User: How can a helical binder grip a site made mostly of loops, where greasy side chains sit among amides and charges? The target is Biotrophy-associated secreted protein 2, from leotiomyceta.

Target: MVRVSTFAAILAMALSVTANVTPNDAGAKNVGTGNGQQFITGGCVNGTDCQSRCCAGNGENKGVCSNEVAANQNGKTGCGFEDPNKAQTVKEAKEQVKKQGF

Starting minibinder: MIKQFKKRHKNIMKQMKKAGLSKKSIKFIAKDFKFVVKVAKKAKSPKKAASVLEPFLMEVQNIVDIANQ

Folding the sequences together gives this model.
């Protein structure tokens, strides 16, 4: 039996509405600190950055701190994300701080 | 601009209490919002201030919506 169904098409349309989340620029200075100070929506390299301890991947190898109940929403891939390029991500976050001035 | 985000957050805080979120979760979200507002006030344009506030409030609203399922 072919498992392609109208339900699968509906699911694909729902996914086309959800944009990939991006790390909130307000949190750029807290990326990679490991101090548990990052608020939900702020960037993270792993859960140690997050107050929630939940770093959720955004589908593009970037992490955002999330509440556990919403960690699979809006294209997020669930808790436990480990950034594959932590040093580069921290560098980009520091550049963002310089650019925005906060 | 920040006034309308504060009003929206206050309404979402009421929704969180009605949805039965724990006092601990509500406290953390309130603390997080105060931080994001502090950062948004440093933004040099209304557009930049909104760019940091809007994603936060959307996520808090999403948490409330899940709790009400």
């Amino acid at each position: 039996m072919v498992r392609v169904s109208t339900f699968a098409a509906i699911l694909a349309m729902a996914l086309s509405v959800t944009a990939n989340v991006t790390p909130n620029d307000a949190g750029a200075k807290n990326v990679g600190t490991g101090n548990g100070q990052q608020f939900i929506t702020g960037g993270c390299v792993n859960g140690t950055d997050c107050q929630s301890r939940c770093c959720a991947g955004n589908g593009e190898n970037k992490g955002v701190c999330s509440n556990e109940v919403a960690a699979n929403q809006n294209g997020k891939t669930g808790c436990g994300f480990e950034d594959p390029n932590k040093a580069q991500t921290v560098k980009e976050a520091k550049e963002q701080v310089k650019k925005q001035g906060f | 601009m920040i006034k309308q985000f504060k009003k929206r957050h206050k309404n979402i805080m009421k929704q969180m209490k009605k949805a039965g979120l724990s006092k601990k979760s509500i406290k953390f979200i309130a603390k997080d919002f105060k931080f994001v507002v502090k950062v948004a006030k440093k933004a040099k344009s209304p557009k930049k201030a909104a760019s940091v506030l809007e994603p936060f409030l959307m996520e808090v609203q999403n948490i409330v919506d899940i709790a009400n399922q």

Reply: It has to cover the nonpolar patches while leaving polar groups access to partners or water. Initially, binder helix 2 lies against target Ala26, Phe39, Gln51 and Phe102, while helix 3 reaches from target Asn24 across Ile40 to Val69 and Gln73. All structures and effects here come from comparing computed interfaces, not from measurement.

User: Call the best binder so far the parent sequence. What does Phe35Val + Ile63Ser do to it?

Reply: The design ranks lower. In the parent sequence, Phe35 rests on target Phe39 and Ile63 on target Asn67. With both shortened, the binder cannot be placed reliably, perhaps because it offers less nonpolar surface.

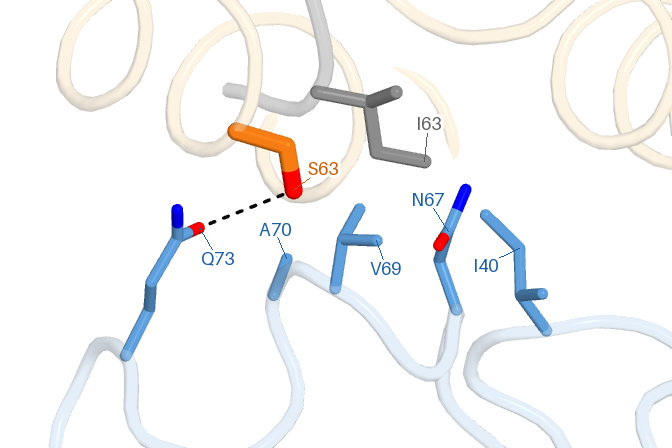
Ile63Ser is shown with target Ile40, Asn67, Val69, Ala70 and Gln73, with the old side chain gray, the new one orange and target residues blue. Throughout, dashed lines are the polar contacts of just the one model drawn; some don't hold up in repeat predictions, and the text doesn't count them.

User: What about Val39Ala + Phe56Trp + Glu59Tyr?

Reply: This is expected to hurt badly. Binder Val39 meets target Ala26 and Phe102, binder Phe56 covers target Phe39 and Ile40, and binder Glu59 forms a salt bridge with target Lys76. Tyrosine cannot supply that charge, but no dependable arrangement emerges to show what fails.

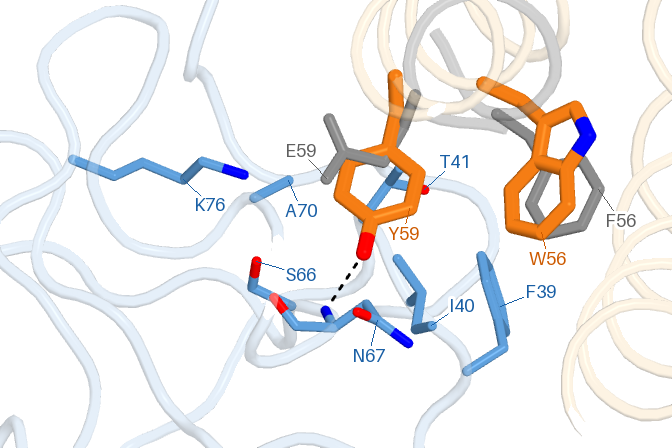
Glu59Tyr + Phe56Trp appears with target residues including Phe39, Ile40, Thr41 and Lys76.

User: And Phe28Ile + Val39Leu?

Reply: It ranks far higher and becomes the parent sequence. On helix 2, Ile28 keeps the contact with target Gln51 and adds a backbone hydrogen bond to it. Leu39 retains target Ala26 and Phe102 and also reaches target Phe39, plausibly because it is longer than valine. Binder Ser25 gains a hydrogen bond to target Asn67 and binder Ile29 meets target Ile40, although binder Lys48 loses its salt bridge to target Asp25. Neither edit can be credited alone.

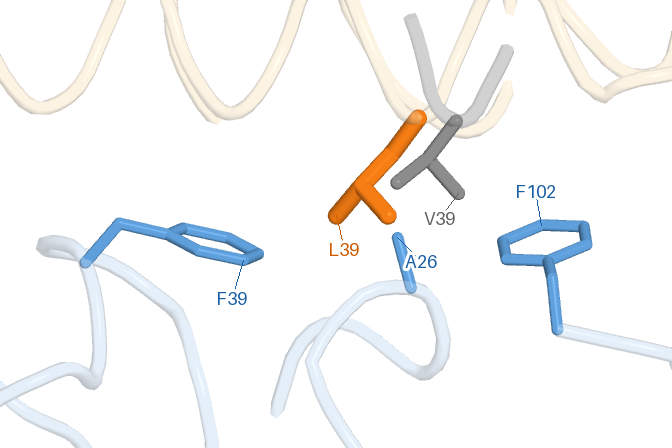
Val39Leu is shown with target Ala26, Phe39 and Phe102.

User: How does Val52Leu + Asn62Lys fare?

Reply: The predicted effect is negative. Binder Val52 touches target Ala26 and makes a backbone hydrogen bond to target Asn24, while binder Asn62 hydrogen-bonds to target Gln73. After editing, the binder sits differently, with Leu52 against target Val69 and Lys62 against target Gln51, so the change goes beyond local fit.

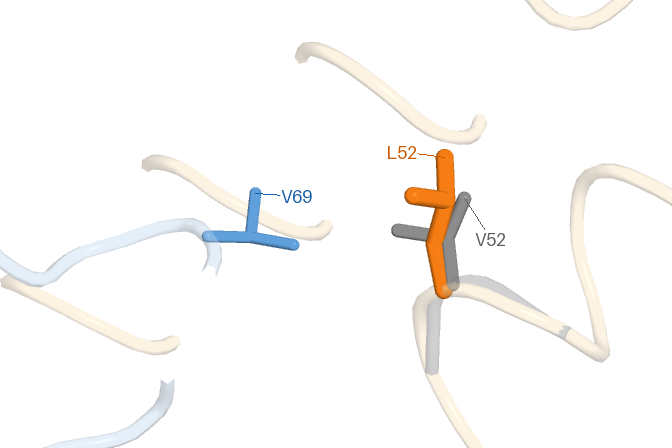
Val52Leu is shown with target Val69, the old binder overlaid on the new pose.

User: What happens with Lys31Ile + Val52Asp?

Reply: The ranking is about level, so the parent sequence stays. Asp52 preserves valine's contacts with target Asn24 and Ala26, which makes sense for a bond made through the backbone. Ile31 only grazes target Gln51, where lysine lies snugly, and binder Ile28 and Asp32 lose their hydrogen bonds to that glutamine. A new hydrogen bond from binder Lys48 to target Gln100 may compensate.

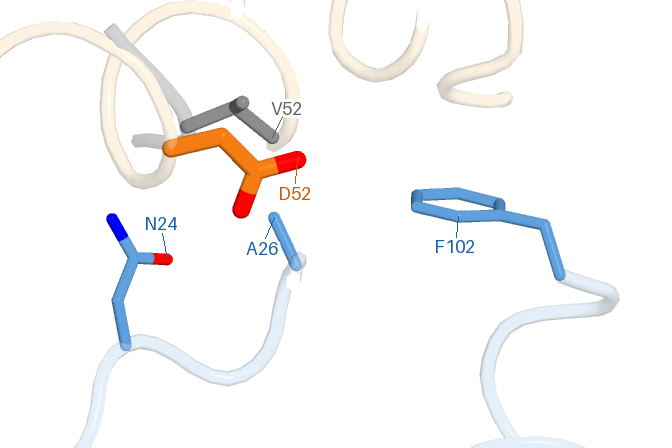
Val52Asp appears with target Asn24, Ala26 and Phe102.

User: And Leu39Asp + Asn62Asp?

Reply: The predicted effect is roughly neutral, and neither edit is kept. Asp39 gives up leucine's contact with target Phe39 but forms a salt bridge with target Lys29. Binder position 62 switches its hydrogen bond from target Gln73 to Asn74, and binder Lys48 pairs with target Asp25 again. Charge pairing may offset the lost packing.

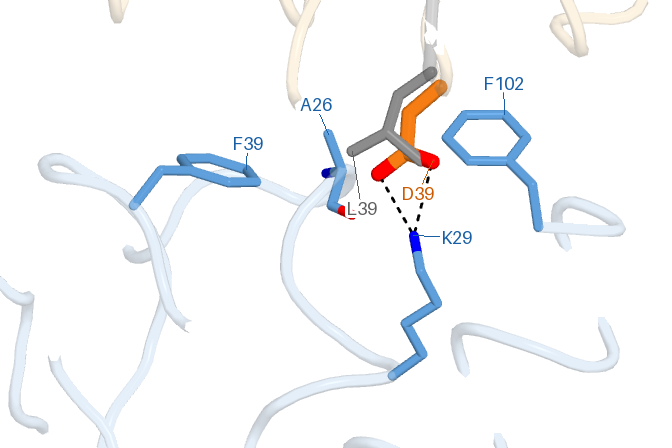
Leu39Asp is shown with target Ala26, Lys29, Phe39 and Phe102.

User: What does Ile29Tyr + Lys31Thr + Asn62Leu do?

Reply: The design ranks far lower. Tyr29 loses isoleucine's hold on target Ile40, and Thr31 scarcely reaches target Gln51. Leu62 leans on target Ala70 and Gln73, but its side chain cannot make asparagine's hydrogen bond. Helix 2 also loses hydrogen bonds to target Gln51 and Asn67, which probably adds to the cost.

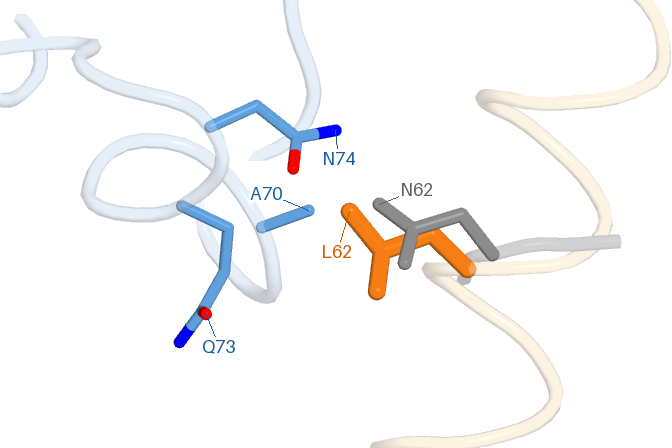
Asn62Leu appears with target Ala70, Gln73 and Asn74.

User: How about Asp32Pro + Leu39His + Lys42Leu?

Reply: The predicted effect is strongly negative. Binder Asp32 hydrogen-bonds to target Gln51 and the backbone of target Ile40. Proline keeps only the contact with target Phe39 and may distort the helix. His39 loses target Ala26 and Phe39, retaining Phe102. Leu42 also stays on target Phe102 and removes a positive charge near target Lys29, but any relief appears outweighed.

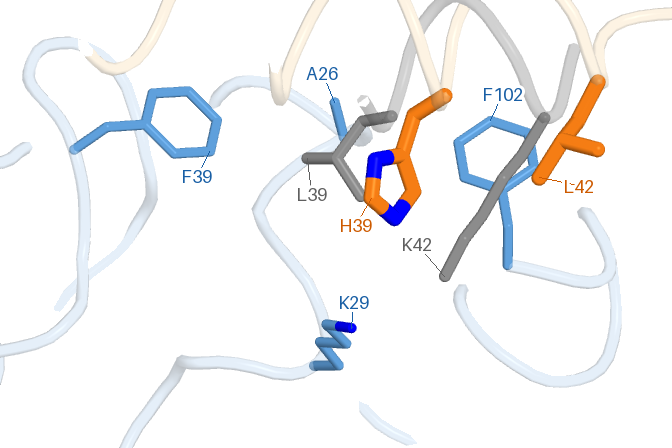
Leu39His + Lys42Leu is shown with target Ala26, Lys29, Phe39 and Phe102.

User: And Ile29Gln + Val36Ile + Ile66Val?

Reply: These edits are expected to hurt. Polar Gln29 largely lets go of target Ile40, and the shorter Val66 keeps target Val69 and Gln73 but misses Ala70. Ile36 sits on target Phe39 as valine does. Thinner packing at binder positions 29 and 66 may be responsible, despite contacts gained elsewhere.

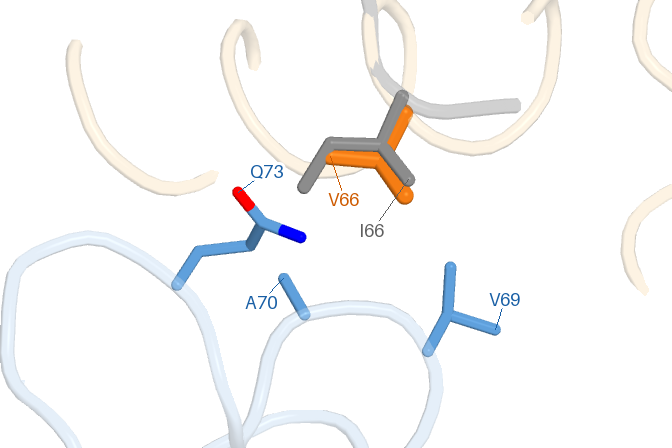
Ile66Val appears with target Val69, Ala70 and Gln73.

User: What about Lys24Arg + Val60Ala + Ala67Glu?

Reply: Together they are expected to help, and all three enter the parent sequence. Binder positions 24 and 60 have no lasting target contact before or after, and position 67 just brushes target Val69 either way. The contacts do not explain the gain.

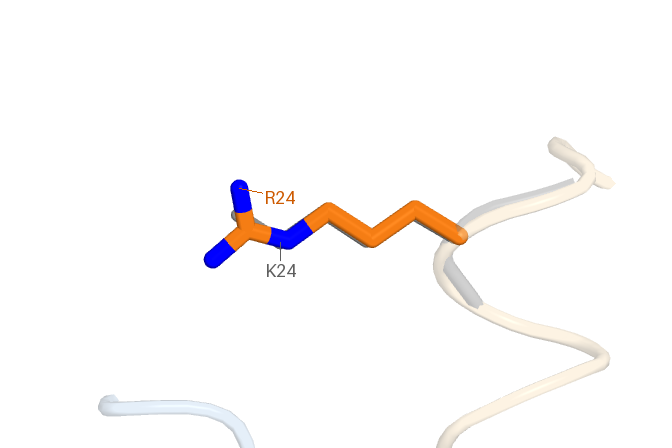
Lys24Arg is shown with no target residue close enough to draw.

User: How does Leu39Thr + Val52Trp compare?

Reply: It ranks lower. Thr39 keeps target Ala26 and Phe102 but falls short of target Phe39. Trp52 retains valine's contacts and spreads onto target Asp25 and Phe102. Either that extra coverage fails to repay the loss, or the bulky ring carries its own cost.

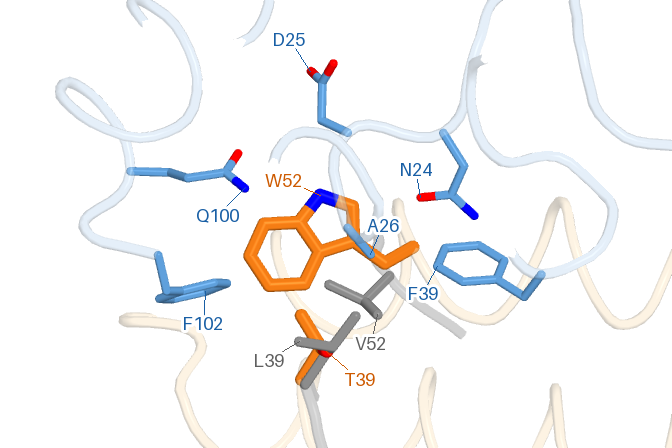
Val52Trp + Leu39Thr appears with target Asn24, Asp25, Ala26, Phe39, Gln100 and Phe102.

User: And Lys31Leu + Ile66Leu?

Reply: Little changes in the ranking, and the parent sequence stands. Leu66 covers target Val69, Ala70 and Gln73 just as the equally sized isoleucine does. Leu31 loses lysine's hydrogen bond to target Gln51, and binder Ile28 and Asp32 lose theirs too, while binder Ile63 gains target Val69. Those bonds therefore seem dispensable in this setting.

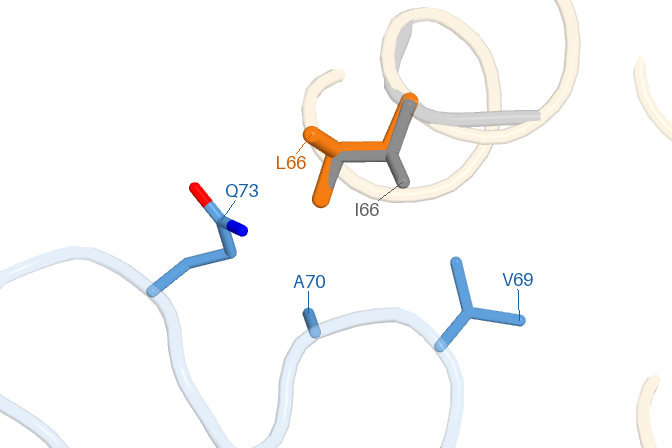
Ile66Leu is shown with target Val69, Ala70 and Gln73.

User: What comes of Ser25Asn + Asp32His + Leu39Tyr?

Reply: A large negative effect is predicted. Asn25 loses serine's hydrogen bond to target Asn67. His32 touches target Phe39 and Gln51 without aspartate's hydrogen bonds, and Tyr39 trades target Phe39 for Gln100. The larger side chains may fit poorly where the smaller ones meet their partners.

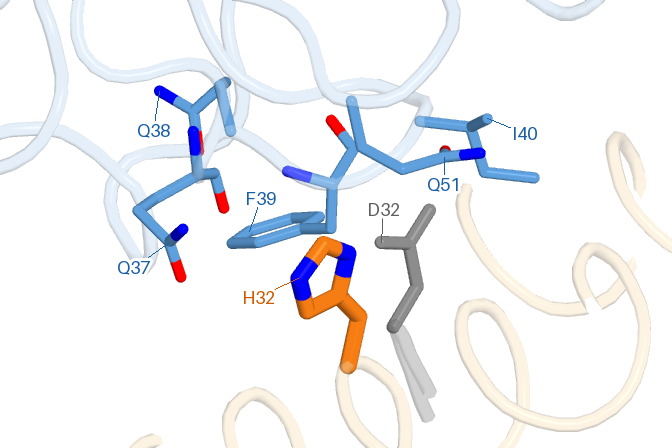
Asp32His appears with target Gln37, Gln38, Phe39, Ile40 and Gln51.

User: And Asp32Thr + Leu39Gln + Glu67His?

Reply: This design ranks far lower. Thr32 stays on target Phe39 but bonds to neither Ile40 nor Gln51 of the target. Gln39 loses target Phe39, and His67 loses a faint contact with target Val69. Aspartate's carboxylate probably suits the target's backbone amide, although every replacement of binder Asp32 comes with an edit at binder position 39, so its role is not isolated.

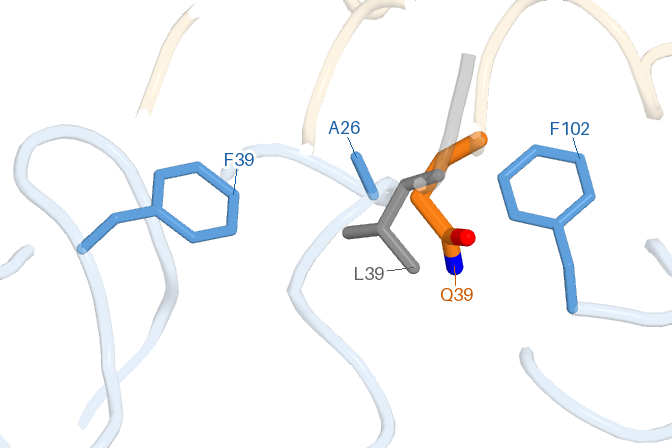
Leu39Gln is shown with target Ala26, Phe39 and Phe102.

User: What does Leu21Tyr + Val52Gln do?

Reply: It is expected to hurt considerably. Leu21, in a binder loop, skims target Asn67 and Val69, whereas tyrosine finds no stable partner. Gln52 keeps the backbone bond to target Asn24 but leaves target Ala26. Helix 2 loses hydrogen bonds to target Gln51 and Asn67, suggesting a disturbance beyond the edited sites.

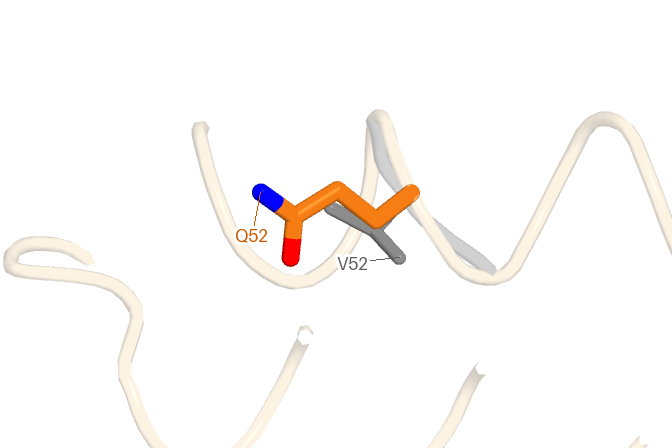
Val52Gln is shown with the old binder overlaid on the new pose and no target residue near enough to draw.

User: How about Phe35Ser + Ile63Asp?

Reply: The pair ranks far lower. Ser35 no longer reaches target Phe39. Asp63 replaces packing against target Asn67 with a hydrogen bond and touches target Val69, which binder Ile66 now misses. Removing the aromatic contact plausibly costs more than the new bond returns.

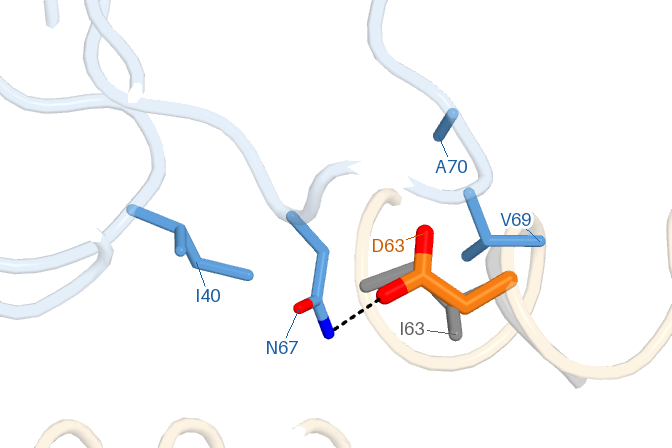
Ile63Asp appears with target Ile40, Asn67, Val69 and Ala70.

User: Which design is best overall?

Reply: The one carrying Lys24Arg + Phe28Ile + Val39Leu + Val60Ala + Ala67Glu. It ranks far higher than the start, and its interface is predicted with confidence.

Final sequence: MIKQFKKRHKNIMKQMKKAGLSKRSIKIIAKDFKFVVKLAKKAKSPKKAASVLEPFLMEAQNIVDIENQ

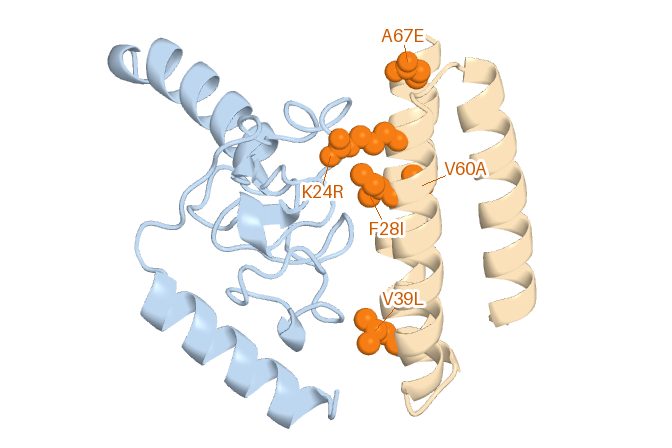
The whole final complex shows the target in pale blue, the binder in pale orange and side chains that differ from the start as orange spheres.

User: So what does this target want from a binder?

Reply: The predictions favor nonpolar cover for target Phe39, supplied by binder Phe35, Val36 and Leu39, with that leucine also spanning target Ala26 and Phe102. Aspartate at binder position 39, paired with target Lys29, is tolerated alongside Asn62Asp. Hydrophobic binder Ile29 and Phe56 cover target Ile40, binder Ile63 meets target Asn67, and isoleucine or leucine at binder position 66 fits target Val69, Ala70 and Gln73.

Among polar contacts, they favor binder Asp32 at the backbone of target Ile40, a small Ser25 at target Asn67 and an acidic Glu59 at target Lys76. Binder Ile28 and Lys31 engage target Gln51, though the lysine appears replaceable. Binder position 52 seems best kept compact, as valine or aspartate, beside target Asn24 and Ala26.

They disfavor designs that shrink binder Phe35, replace its Asp32 or Ile29, make its position 63 polar or enlarge its position 52. Because every design combines edits, each of these single-position preferences remains an inference.